# Designing a minibinder for a single-stranded DNA-binding protein

How can a small helical protein grip a surface that mixes charged side chains with exposed aromatic rings? It must cover the greasy patches without stranding charges or hydrogen-bonding groups. Here that surface belongs to a single-stranded DNA-binding protein from Micromonosporaceae, and lies mostly on its strands.

The target, possibly one domain of the protein: MLFNLTFEGNLAAEPELRYTPAGKALCRMRVGHNTRRRNTSGEWVNGPTVWITVTAWEDLAERVAESLRKGDTVIIDARDDLSVYAYQTEGAERPSGQLQVTAANIALSLRFNPATSQREVKGGFGKRSDSDFESAWDAVSGELEPAF

The starting binder, 77 residues long: QSLEELRELARRYGAPAVAQFERFLNAPPDDRDAQLANALFFLFDEGAPSERILAFAESFFSPEGYERFRESLERSQ

Here is the predicted structure of the unmutated complex.
Amino acid sequence: MLFNLTFEGNLAAEPELRYTPAGKALCRMRVGHNTRRRNTSGEWVNGPTVWITVTAWEDLAERVAESLRKGDTVIIDARDDLSVYAYQTEGAERPSGQLQVTAANIALSLRFNPATSQREVKGGFGKRSDSDFESAWDAVSGELEPAF
Amino acid sequence: QSLEELRELARRYGAPAVAQFERFLNAPPDDRDAQLANALFFLFDEGAPSERILAFAESFFSPEGYERFRESLERSQ
């Protein structure tokens, strides 16, 4: 039976890329989802942070390590692999919960900060060199066909 | 090094480590090493001594797998 969870949060630390004995990449992230709520006076105030541990595997793990930094706002697409653990540290007034998910995808959020795409267009008018650009520009003076 | 000792180490470092240990115990054979590695990295992140982590890894992984795991753990320093 399918279970899907999508949430936005902030990375608590730098992602660290690691490898299993067989060489499979993995990257664990601790993601904080901030909440807001109304107080008894009707004012919006900060609520508790929901902490979620996110694991990315294989190519996604490597891309996370190359792309994301501590503090980045991300959107997590998580699938069936959900675990929930409850615990209470000594001296705490009440128990805490820990959610753990495996990411199917991770996106950098543009809600608060701009981002730069690293995708390059190859061929036709894509970035290659000044000489390539000048040649394509000269063709545009007459006719220009996009490359695929 | 025994699975009981690993379980006690996970309990000492909290419920998130216990969750990862349980995933390892329930993993199919072709995923066991990956889930154990993930659990051991979690213990390292929670402050468990790397000496203890490497001892468990050496007893559970093949020699080649242990070396790869060790190199990865040391890069996390």

All structures and outcomes here are computed, with no experiment behind them. Each trial edits the parent, the best design so far. Residues belong to the binder unless assigned to the target.

## Trial 1

Is R23Y + S72K predicted to be beneficial, detrimental or neutral?

Strongly detrimental, with no reliable binding pose. In the parent, R23 on helix 2 forms a salt bridge with target D81, which tyrosine cannot do. S72 on helix 5 hydrogen-bonds to the backbone of target Y19, where lysine may be too long. Either edit could be responsible.

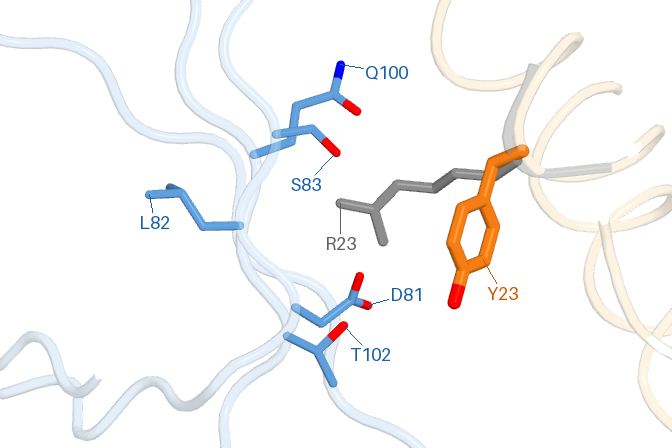
R23Y (old side chain gray, new orange) is laid onto the parent's pose near target D81 and S83 (blue). The close-ups each come from a single predicted structure, whose polar contacts are dashed; the text goes by what most predictions agree on, which may be fewer bonds.

## Trial 2

True or false: R23Y + F41D + D45E + R68L changes predicted binding very little.

False; it deteriorates sharply, and the pose is uncertain. Besides removing the charge at 23, these edits take away the helix 3 ring lying against target R18, Y19 and L26, and R68's hydrogen bond to the backbone of target P21. D45E lengthens an acid paired with target R18 and R28.

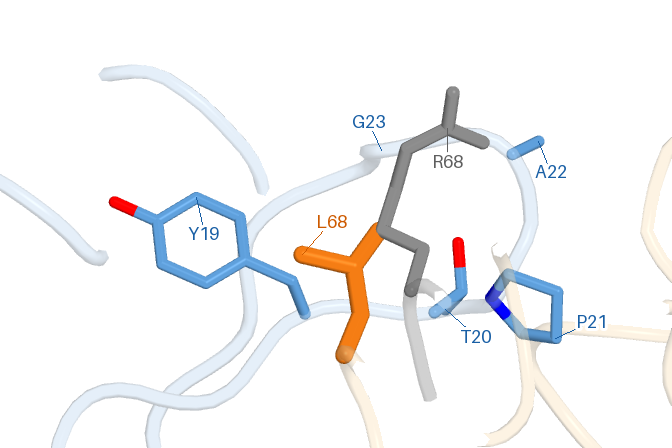
R68L appears beside target P21 and A22.

## Trial 3

Up, down or flat: predicted binding after A15Y + D33V + D45Y + S72F?

Far down, without a dependable pose. D33 only grazes the target, but D45Y forfeits salt bridges. Large rings may also crowd the spots where A15 meets target Y85 and Y87 and where S72 meets target Y19.

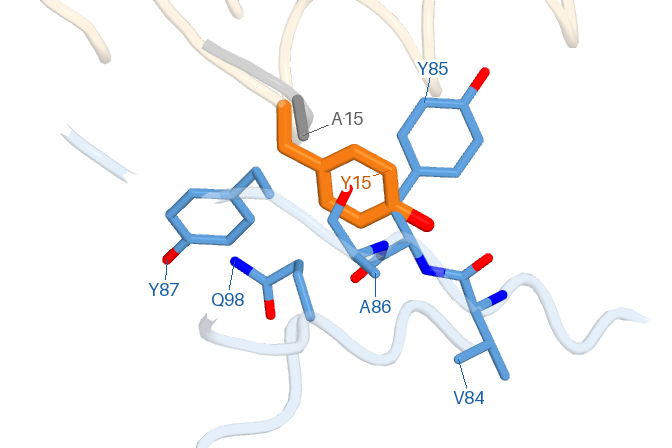
A15Y is laid onto the parent's pose near target Y85 and Y87.

## Trial 4

Should Q20L + N38M + F41W + E58A help, hurt or leave predicted binding alone?

It hurts. L20 gives up glutamine's hydrogen bond to target Q100. W41 gains one to the backbone of target Y19 but loses contact with target L26, and S76's bond to target R18 disappears. M38 still rests on target W57, while position 58 stays outside the interface.

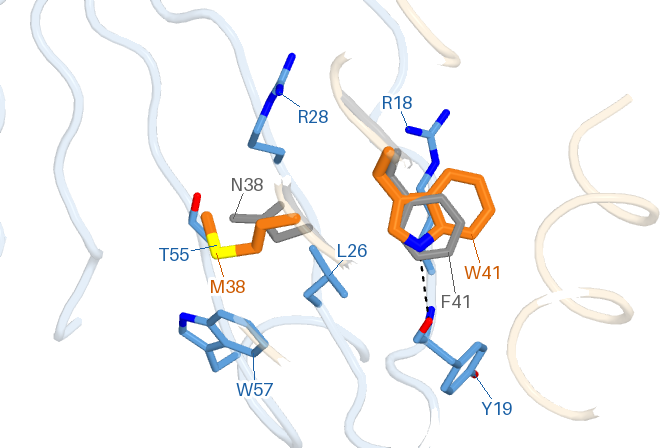
N38M and F41W are shown with target R18, Y19, L26 and W57.

## Trial 5

True or false: R23K + F41Y leaves predicted binding near the parent's.

False; it improves, and this becomes the parent. K23 keeps the salt bridge to target D81, though it drops a hydrogen bond to target S83. Y41 preserves phenylalanine's packing and adds a hydrogen bond to the backbone of target Y19. That new hydroxyl is the likely benefit, although neither edit is tested alone.

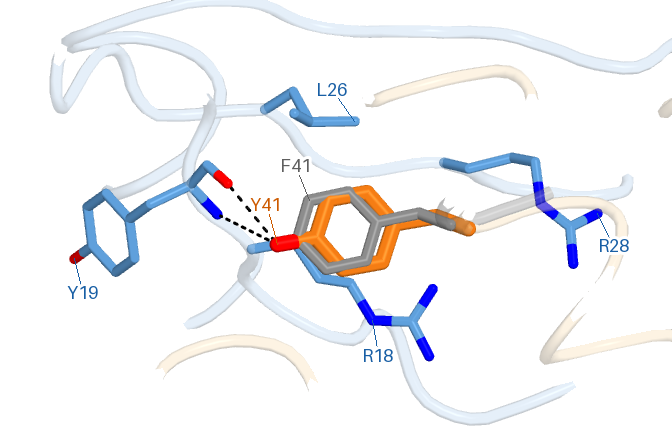
F41Y is drawn among target R18, Y19 and L26.

## Trial 6

Does predicted binding rise, fall or hold after R12M + D45Q + F61Q?

It falls steeply, and the binder cannot be placed reliably. R12 has no lasting target contact. The likelier costs are neutralizing D45 beside target R18 and R28, and removing the loop's F61 ring from target P21.

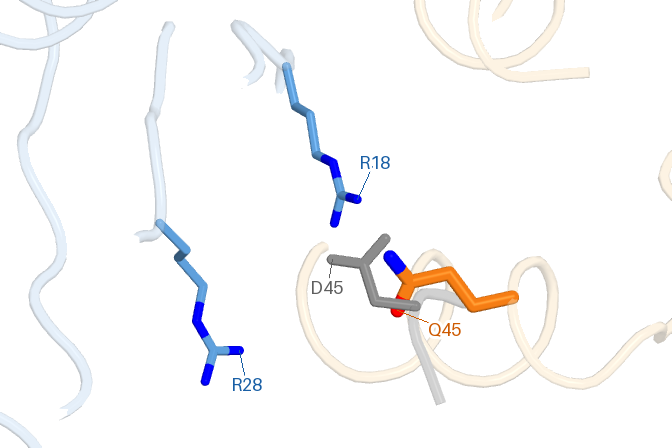
D45Q is shown with target R18 and R28.

## Trial 7

Is A19L + E22L + F42D expected to be beneficial, detrimental or neutral?

Beneficial, so all three edits carry forward. F42 lay against target R28; D42 keeps that contact and adds a salt bridge, plausibly a better match for arginine. L19 rests on target Y85, as alanine did, and L22 makes no lasting contact. Elsewhere, Q20 and N38 gain hydrogen bonds, while K23's salt bridge is lost.

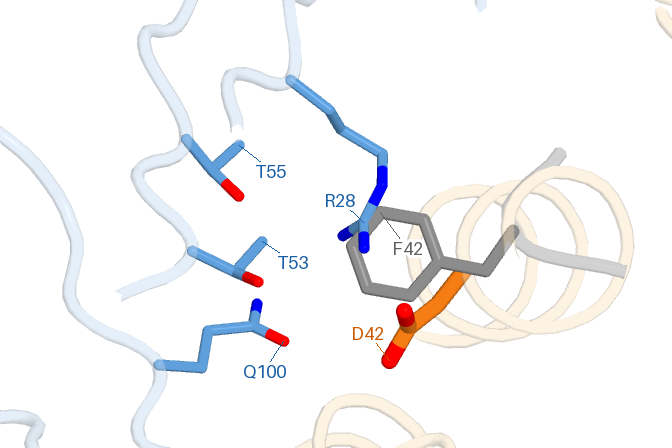
F42D appears near target R28 and T53.

## Trial 8

True or false: A10V + D31F + Y41W + E46D hardly alters predicted binding.

False; it deteriorates greatly. W41 still touches target R18 and L26 but loses tyrosine's packing and hydrogen bond at target Y19. Q20 and S76 also lose hydrogen bonds. The other edited positions were peripheral, so a poorer fit at 41 is a reasonable suspect.

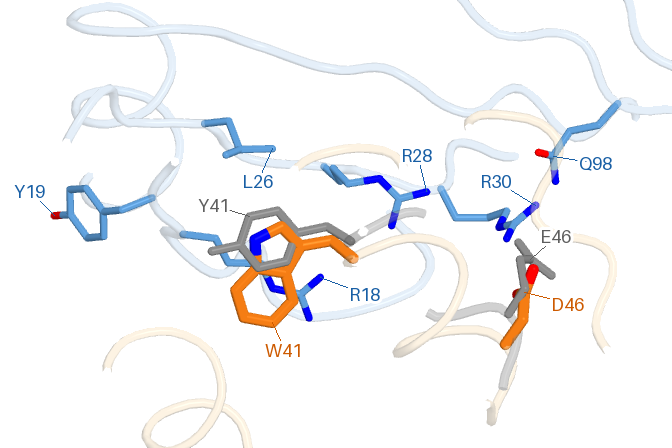
Y41W and E46D are shown with target R18, Y19, L26 and R30.

## Trial 9

Up, down or flat: modelled binding after D30M + D42S?

Down. S42 offers target R28 a hydrogen bond in place of aspartate's salt bridge and packing. Since D30 only brushed target A22, the weaker pairing at 42 is the more likely cause.

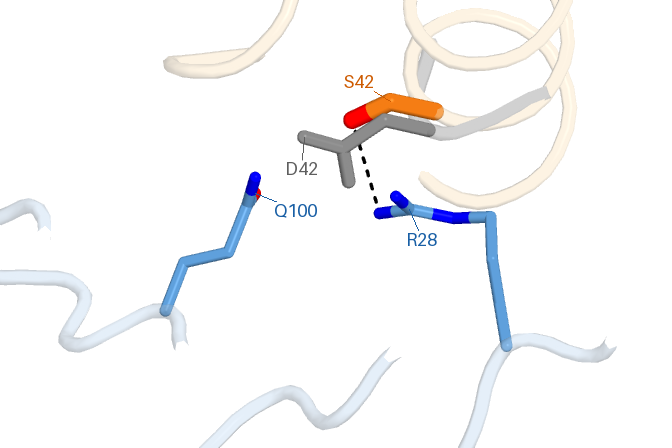
D42S is drawn beside target R28 and Q100.

## Trial 10

Is N38D + E46D + S72R + S76A predicted to help, hurt or do neither?

It hurts badly, leaving no trustworthy pose. N38D puts a charge where asparagine lay against target L26 and W57, which may be costly to bury. E46 was marginal, but the helix 5 edits remove serines that hydrogen-bonded to target E16, R18 and Y19.

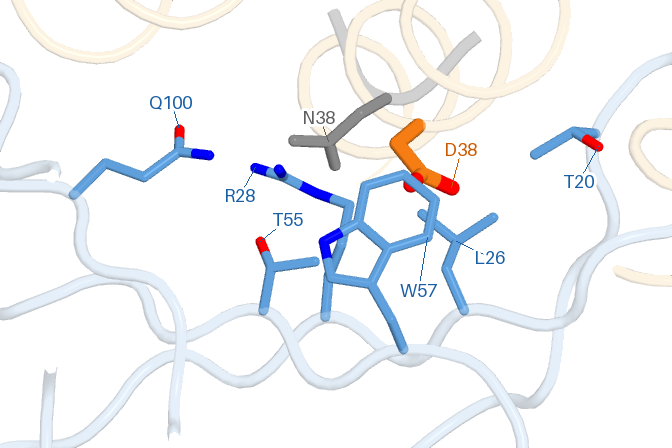
N38D is laid onto the parent's pose near target L26, R28 and W57.

## Trial 11

True or false: G14D + D30E + A34I + N38R has little effect on predicted binding.

False; it deteriorates, even though D14 gains a hydrogen bond to target Y87 and I34 adds contact with target T20. E30 stays clear of the target. R38 bonds to target T55 but abandons asparagine's contacts with target L26 and R28, perhaps because the two arginines repel. Y41 also loses touch with target L26.

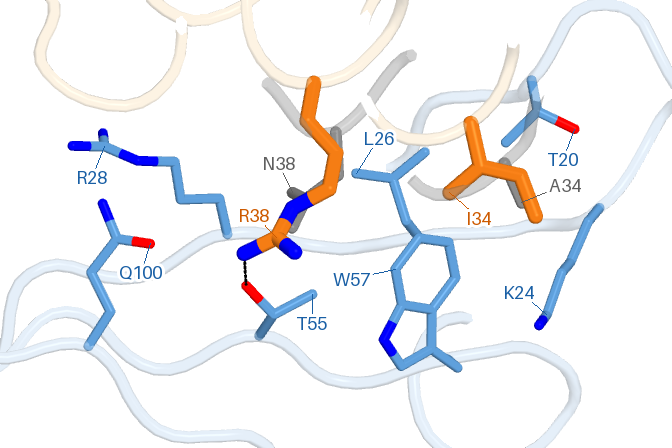
N38R and A34I appear with target T20, R28, T55 and W57.

## Trial 12

Which way does predicted binding go after A15P + Q20A + A34D + N38L?

Up, making this the parent. The pose shifts, and P15 settles against target Y85 and Y87. D34 keeps alanine's contact with target W57, reaches target T20 and forms a salt bridge with target K24. L38 trades a hydrogen bond for a nonpolar fit against target L26, R28 and W57.

A20 gives up the bond to target S83, and D45 loses its bridge to target R28. The gains apparently outweigh these losses, but no single edit can take the credit.

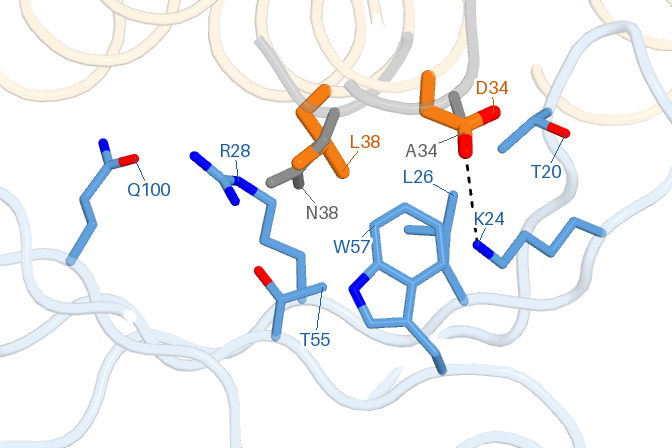
N38L and A34D are shown with target K24, L26, R28 and W57.

## Trial 13

Is A37Y + D45R beneficial, detrimental or neutral for predicted binding?

Severely detrimental, with the pose unresolved. D45R turns the salt-bridge partner of target R18 into a like charge. Tyrosine may also be too bulky where A37 skims target T20 and P21.

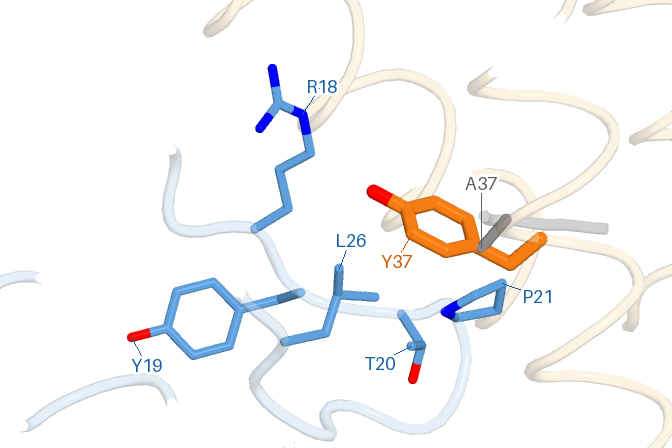
A37Y is drawn near target T20 and P21.

## Trial 14

True or false: P15A + D42Q changes predicted binding very little.

True, so the parent stays. A15 loses proline's contacts with target Y85 and Y87, and Q42 loses the salt bridge to target R28. However, the pose shifts: P16 and A20 take up those tyrosines, and R11 makes a backbone hydrogen bond with target E90. This rearrangement may compensate.

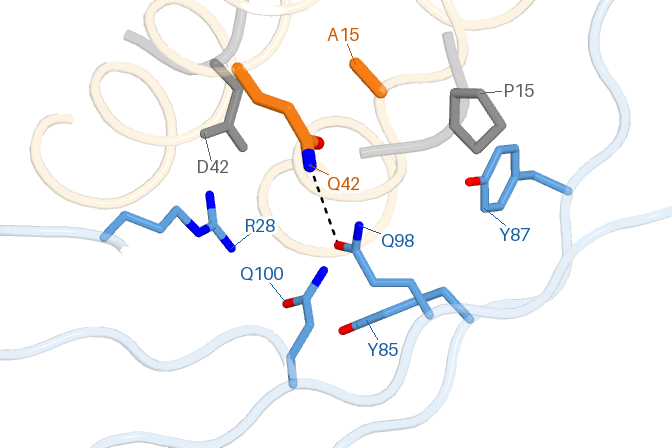
D42Q and P15A appear with target R28, Y85 and Y87.

## Trial 15

Up, down or flat: predicted binding after V18I + D45H?

Down. I18 lies against target Y85 just as valine did, whereas H45 loses the salt bridge to target R18 and finds no replacement. The missing acid probably explains the decline, despite new backbone hydrogen bonds between helix 5 and target R18.

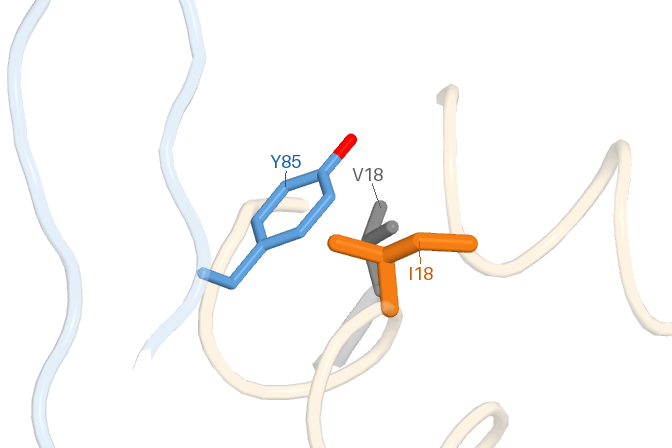
V18I is shown beside target Y85.

## Trial 16

Should P15A + A20Y + L22Y + D42N help, hurt or leave predicted binding unchanged?

It hurts. Y20 gains a hydrogen bond and packing at target Q100, but A15, Y22 and the unedited L19 all make less contact with the target's surface around Y85. N42 reduces the salt bridge with target R28 to a hydrogen bond. These losses seem to outweigh the gains, which include D45 regaining target R28.

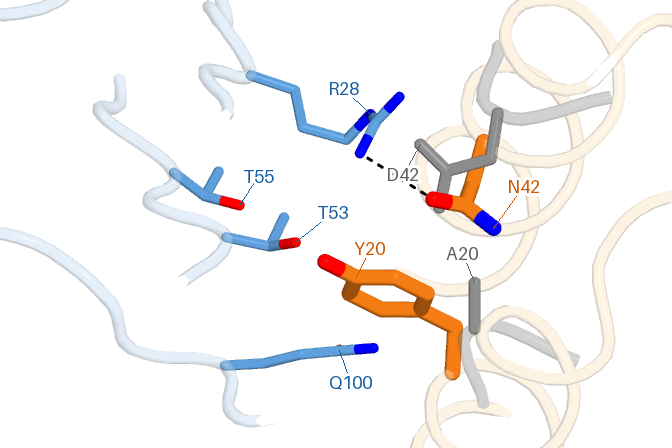
A20Y and D42N are drawn with target R28 and Q100.

## Trial 17

True or false: L19V + K23S + Y41Q + S76A makes little difference to predicted binding.

False; it deteriorates drastically, and no convincing pose emerges. Valine shortens L19, which in this parent spans target S83, V84, Y85, Q98 and Q100. The other edits remove K23's restored salt bridge to target D81, the ring at 41 and S76's hydrogen bond to target R18.

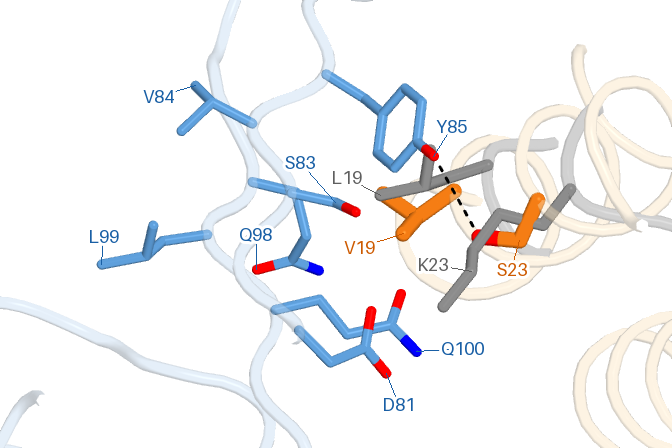
L19V and K23S are shown with target D81, S83, Y85 and Q100.

## Trial 18

Does modelled binding rise, fall or hold after P15S + L19D + K23Q?

It roughly holds, and the parent is kept. All three positions lose their packing, and Q23 loses the salt bridge to target D81. P16 now meets target Y85 and Y87, and R11 bonds to the backbone of target E90. Helix 2 may have alternative seats, though the contacts do not fully explain this tolerance.

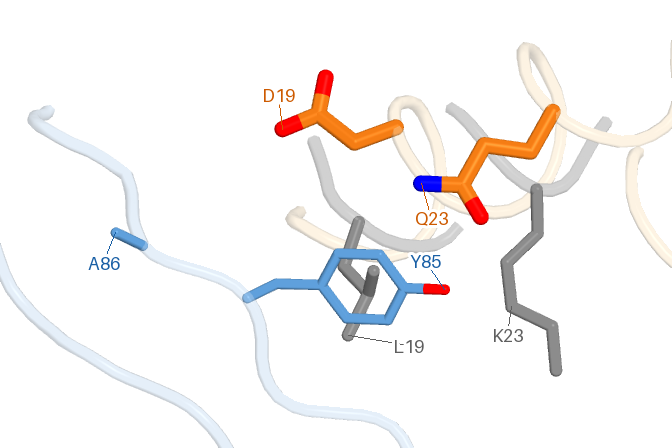
L19D and K23Q appear near target Y85 and A86, with the parent laid onto the new pose.

## Trial 19

Is L22Q + Y41R + D42P + F69K predicted to be beneficial, detrimental or neutral?

Heavily detrimental, with no credible pose. Y41R replaces the ring with a positive charge beside target R18, while D42P removes the acid facing target R28 and may distort helix 3. The remaining edits put polar groups where L22 rested on target Y85 and F69 grazed target Y19.

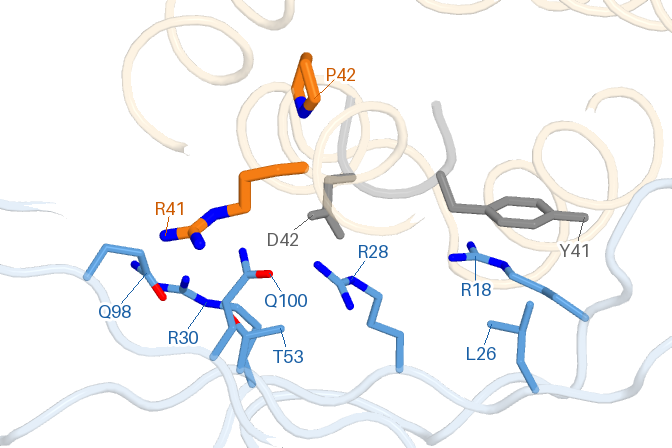
Y41R and D42P are laid onto the parent's pose near target R18, L26 and R28.

## What this target wants

The best design comes from trial 12 and carries A15P + A19L + Q20A + E22L + R23K + A34D + N38L + F41Y + F42D. It is predicted to bind far better than the start, with a confidently modelled interface.

Its sequence: QSLEELRELARRYGPPAVLAFLKFLNAPPDDRDDQLALALYDLFDEGAPSERILAFAESFFSPEGYERFRESLERSQ

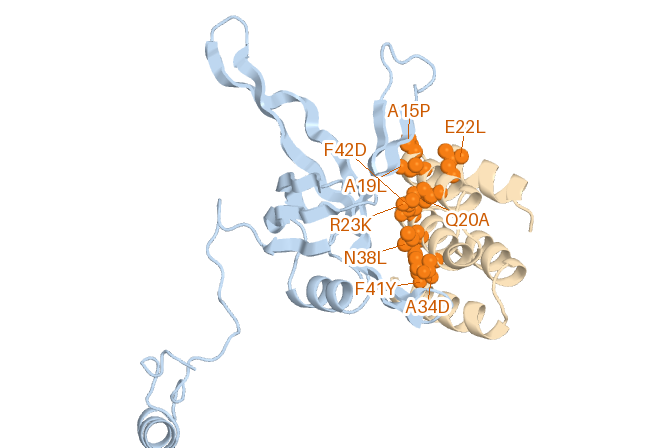
The final complex shows the target in pale blue, the binder in pale orange and side chains that differ from the start as orange spheres.

Because edits always come in groups, preferences at single positions are inferences. On helix 3, the predictions favor acids facing the target's positive charges: D34 for K24, D42 for R28 and D45 for R18. Every variant replacing D45 fares worse, even with glutamate, while losing D42 is tolerated only in a shifted pose. Between these acids, the predictions favor leucine at 38 against target L26 and W57, and tyrosine at 41, which both packs and bonds to the backbone of target Y19.

On helix 2, the favored design covers the target's Y85, Y87 and Q98 with nonpolar P15, P16, V18, L19 and L22, and pairs K23 with target D81. This region appears more forgiving. Along the target's stretch from R18 to A22, the predictions favor keeping F61, R68 and the small hydrogen-bonding serines at 72 and 76.

The modelled results argue against positive charges at 38, 41 or 45, tryptophan or nonaromatic residues at 41, and bulky side chains at 37 or 72.